Student: The target is a bacterial Ig domain-containing protein from Brevibacterium: MRRSAVLVSHPILTHRAEAASKSCKVSMSNSKPRQYSNTTVKVSKVGSKAKVTTTAHYKTTKTKKSATASTKGTANLNYYISGATPGKKVKVTVTAKKGKTSWSCSTSFTPKRK

The starting nanobody, numbered sequentially along its chain, is: QVQLVETGGGSVQAGDSLTLSCAASERLDDFLNIGWYRQVPGKEREPVAALLVAFGDPNYADSVEGRFTISRDNAKNTMYLRMSSLKPEDTAVYYCAASDRGPREEDYAYWGQGTQVTVSS

Backbone model:
Amino acid sequence: MRRSAVLVSHPILTHRAEAASKSCKVSMSNSKPRQYSNTTVKVSKVGSKAKVTTTAHYKTTKTKKSATASTKGTANLNYYISGATPGKKVKVTVTAKKGKTSWSCSTSFTPKRK
Amino acid sequence: QVQLVETGGGSVQAGDSLTLSCAASERLDDFLNIGWYRQVPGKEREPVAALLVAFGDPNYADSVEGRFTISRDNAKNTMYLRMSSLKPEDTAVYYCAASDRGPREEDYAYWGQGTQVTVSS
């Protein structure tokens, strides 16, 4: 039986680079929490069971928290807002990883005087 | 007042190598994503290489994969694009960029002024 070589044409891949990570979604349960209260970082659109890390960027310190995303790709991480400077925006960055896939996104909150 | 400044552009022959540098006025670890874009006059700007700072896993446009390498030196607040096996099609203005928001081009708030790379046959 003679076997012919079959040249399989591959579709031309797009020239656009994928970003280093995929976008996730994030919001704050309260974007203007009073000092000495809680607020929650609500993460979604990450991979099911992805390892999620949030970082709150305070004036002089960073506070990291981690959680495993639900099967629906969600995670909620609670932050206690101690004496953070009222009126100064605190950026909250999110990274997540599952296998070779990663996600990133960000939000912010601005503390209010108690 | 993040500032990004590219250097290292120039004219080279096809097959040559060239390394671009991008000095940042802030620590690279303060960004979520860093990367390189390029633009040919009259065309839309396109991504070339990107890096999620936390994990260090780069991603490349298909047209440059295997030829270009993004890297960084945190002590110097500098990222690099090493370009090898350059082709005339790589001729463009190259921009470094950084994001503290997310990974998409529209998330990149900080851009350099651009440096010209010209590759002659």

How does it sit?

Tutor: All structures and binding outcomes here are computational estimates, not measurements. CDR3 lies against target S21 to S23 and hydrogen-bonds through its backbone to target S106. CDR1 meets target S104 and C105, while CDR2 reaches the target's T95 strand and E18 loop. Binder D30, D57 and D100 form salt bridges with target K62, K97 and K91, respectively.

Student: How does combining D30N, F55I and P103T change binding?

Tutor: It sharply erodes predicted binding, leaving no reliable pose. The mutant gives up the charge facing target K62, the aromatic ring over target T95 to K97, and the proline against target A19 to S23. Any could be responsible.

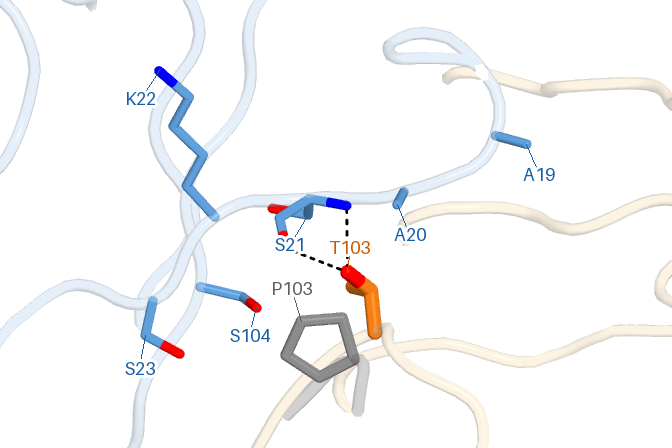
P103T near target S21 to S23, with the old side chain gray, the new one orange and target residues blue. Dashes in these pictures mark polar contacts in a single prediction; some don't hold up in repeat predictions, and the text doesn't count them.

Student: Rate L52P: helps, hurts, or neutral?

Tutor: It hurts badly in the prediction, and the docking becomes uncertain. This CDR2 leucine rests against target A20 and S21. Proline has less reach and no backbone NH, so it may distort the start of the loop.

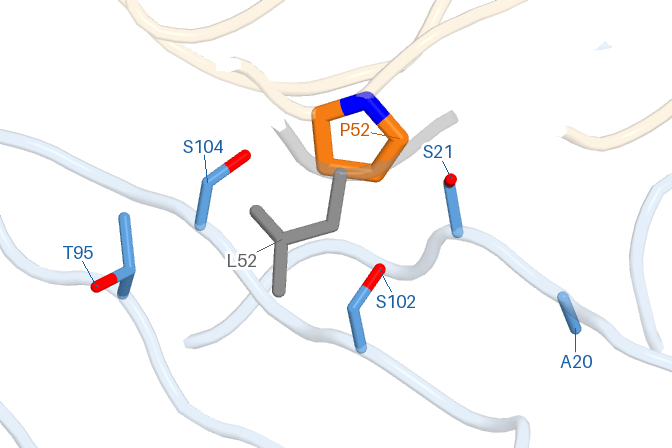
L52P with target A20, S21 and T95.

Student: Do N33H and N59S together improve binding?

Tutor: Yes, predicted binding improves, making this the baseline. H33 keeps asparagine's hydrogen bond to target S104. In CDR2, N59 hydrogen-bonds to the backbone of target E18 and A19, whereas S59 only grazes that loop. Binder L52 also loses packing, so the contacts don't explain the gain.

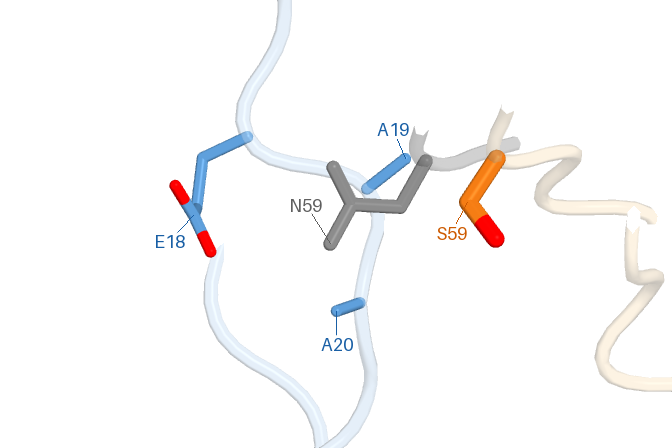
N59S beside target E18, A19 and A20.

Student: Before I order D29E with L52R and G102D, does that hurt binding?

Tutor: Yes, predicted binding suffers greatly, with no dependable pose. Binder D29 bonds through its backbone to target K62, while L52 and G102 skim target T95 and S104, respectively. Larger, charged residues may fit poorly there, but their effects can't be separated.

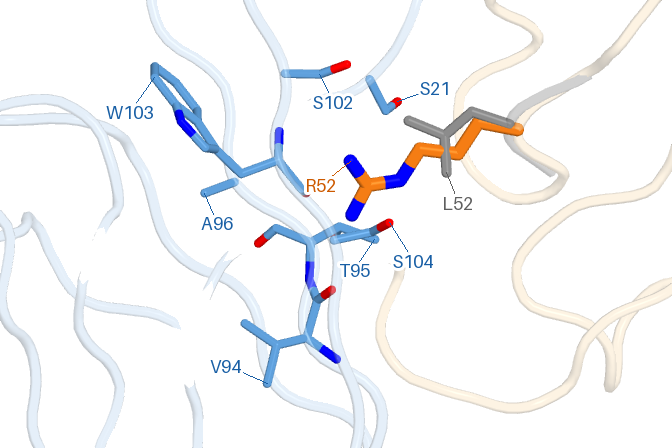
L52R laid onto the earlier design's pose, near target S21, T95 and S102.

Student: What does F55R do to binding?

Tutor: It severely weakens predicted binding. The phenylalanine covers target T95, A96, K97 and S102. Arginine still touches T95 and K97, but brings positive charge close to that lysine, so repulsion is a plausible cause.

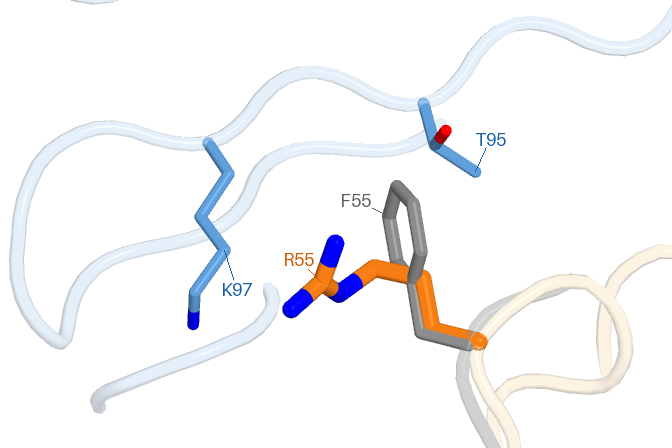
F55R near target T95 and K97, with the old binder laid onto the new pose.

Student: Is the combination of D29N, D30N and R101P helpful, harmful or neutral?

Tutor: Very harmful, as predicted, and the binder has no clear placement. N30 cannot form the salt bridge to target K62, and N29 removes another acid nearby. Binder R101 pairs backbone to backbone with target S106, which proline's missing NH could prevent.

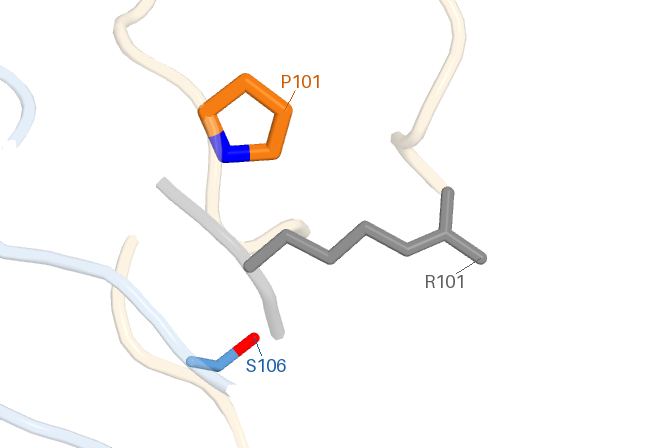
R101P laid onto the earlier design's pose, beside target S106.

Student: Does L32Q with R101I improve binding?

Tutor: No, predicted binding is much worse, without a trustworthy pose. Binder L32 nestles against target T93, S104 and C105, where a polar amide may be costly to bury. Branched isoleucine might also disturb the backbone pairing with target S106.

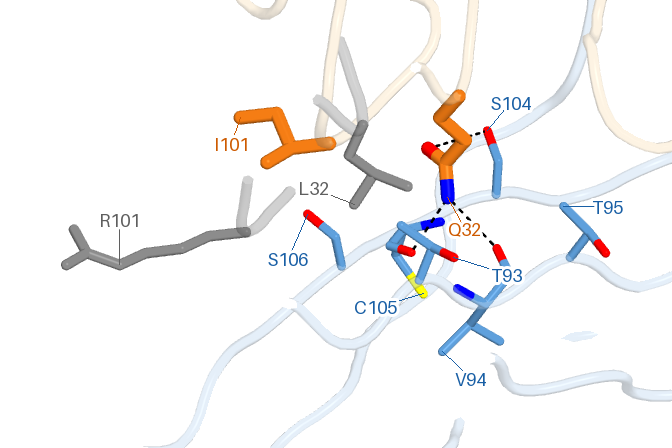
L32Q and R101I with target T93, S104, C105 and S106.

Student: If I order F55G with P103Q, should I expect binding to suffer?

Tutor: Yes, expect a large loss; the arrangement of the complex is unresolved. Glycine strips away the side chain covering target T95 to K97, and glutamine replaces the rigid ring against target S21 to S23. Both loops may become floppier.

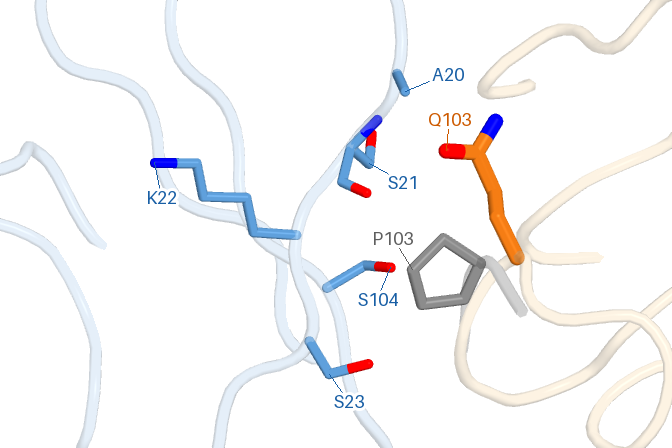
P103Q laid onto the earlier design's pose, near target S21, K22 and S23.

Student: How does L32V affect binding?

Tutor: It erodes predicted binding. Valine keeps contact with target T93 but loses S104 and C105. The pose shifts, and binder R101 trades its backbone pairing with target S106 for a bond to S104. Leucine's extra length seems to help hold the strands in register.

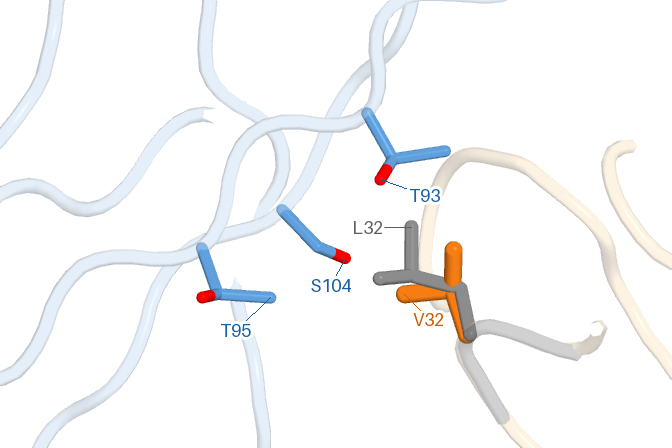
L32V near target T93 and S104, with the old binder laid onto the new pose.

Student: How would you rate D57L with G102W?

Tutor: It hurts heavily in the prediction, and no convincing pose emerges. Leucine cannot replace the salt bridge to target K97, and tryptophan adds great bulk where glycine brushes target S104. Either could account for it.

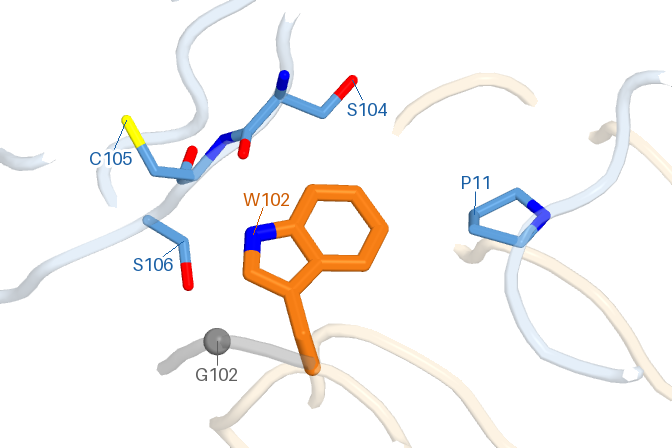
G102W beside target S104, C105 and S106.

Student: Does D57G with P103I improve binding?

Tutor: No, predicted binding falls steeply, and the pose is in doubt. Again the acid facing target K97 goes. Isoleucine stays nonpolar beside target S21 to S23, but lacks proline's backbone constraint, which may shape CDR3.

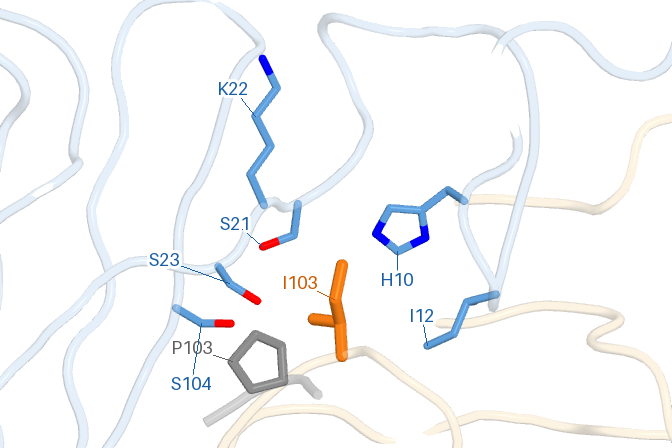
P103I near target S21, K22 and S23.

Student: Before I order F55L with R104Y and E105R, do they hurt binding?

Tutor: No, they are predicted to help, and all carry into the baseline. Binder R104 hydrogen-bonds to target S23; Y104 bonds to that residue's backbone and also lies against target R16, A19 and K22. A neutral ring plausibly suits those basic neighbours better. L55 retains only target T95, and binder position 105 has no lasting contact either way. The pose shifts too, so tyrosine's credit is unproven.

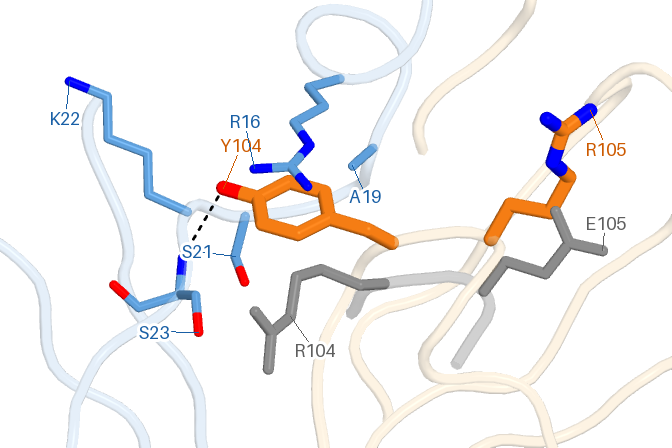
R104Y and E105R with target R16, A19, K22 and S23.

Student: How do L55P and Y104F together change binding?

Tutor: They greatly erode predicted binding, with no credible docking. Phenylalanine keeps the ring but lacks the hydroxyl that likely bonds to target S23. Proline replaces the leucine touching target T95 and may bend CDR2, so the hydroxyl's worth remains unclear.

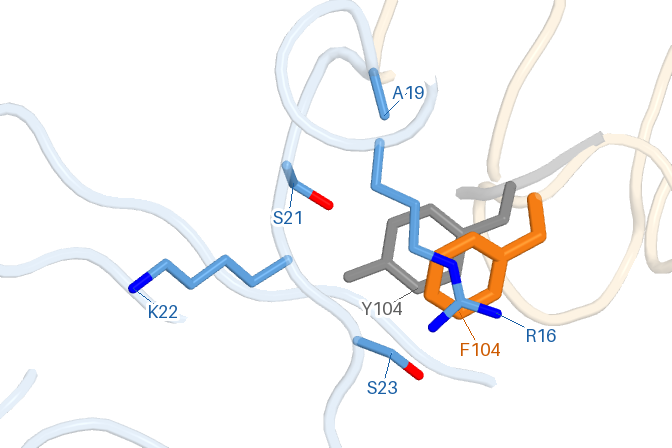
Y104F laid onto the earlier design's pose, near target R16, K22 and S23.

Student: Does S59G help, hurt or do neither?

Tutor: It helps predicted binding and becomes the baseline. In the current pose, serine bonds to the backbone of target E18 and touches A20; glycine merely brushes that loop. Contacts are lost rather than gained, so they don't explain this. Perhaps the loop benefits from extra room.

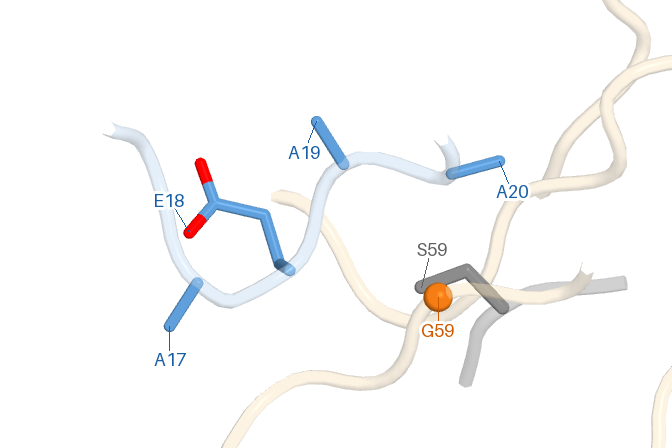
S59G beside target E18, A19 and A20.

Student: Do L52M, A54L and D100S improve binding?

Tutor: No, they make predicted binding much worse. M52 keeps target T95 and adds S102, and L54 reaches target T53 and T95, but the pose shifts and binder L55 loses T95. S100 keeps the backbone bond to target S106 but not the salt bridge to K91. Crowding or lost charge could be responsible.

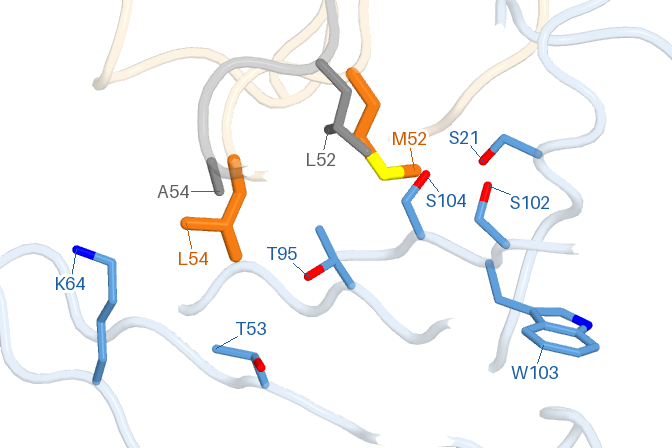
L52M and A54L with target T53, T95 and S102.

Student: Before I order L52A with R101T, will binding suffer?

Tutor: Yes, severely, by prediction. Alanine loses leucine's contact with target T95, and T101 loses the backbone bonds to target S106. Even a side-chain swap can apparently disturb backbone pairing, though the two mutations aren't separated.

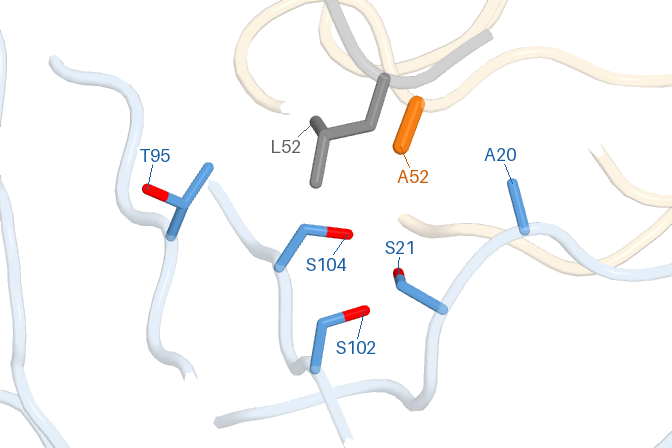
L52A with target A20, S21 and T95.

Student: Which design is best overall?

Tutor: The one carrying N33H, F55L, N59G, R104Y and E105R. Its predicted binding is far better than the start's, and its modelled interface is confident: QVQLVETGGGSVQAGDSLTLSCAASERLDDFLHIGWYRQVPGKEREPVAALLVALGDPGYADSVEGRFTISRDNAKNTMYLRMSSLKPEDTAVYYCAASDRGPYREDYAYWGQGTQVTVSS

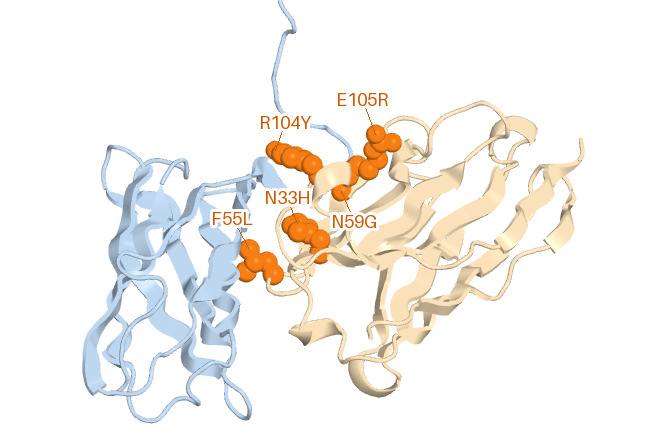
The final complex, with the target pale blue, the binder pale orange and side chains that differ from the start as orange spheres.

Student: What does this target want from a binder?

Tutor: The predictions favor acids facing its basic residues: binder D30, D57 and D100 meet target K62, K97 and K91, and binder E106 meets target R16. They also favor keeping CDR3's backbone paired with target S106, using binder D100 and R101, followed by compact G102 and rigid P103. That evidence comes mostly from combined mutations.

Binder L32 fills the patch at target T93, S104 and C105, with H33 hydrogen-bonding to S104. Leucines at binder positions 52 and 55 cover target T95, and binder Y104 lies against target R16 and K22 while bonding to S23. At binder position 59, glycine is preferred to serine.

The single mutations argue most clearly against shortening binder L32, placing proline at 52, or putting positive charge at 55 beside target K97.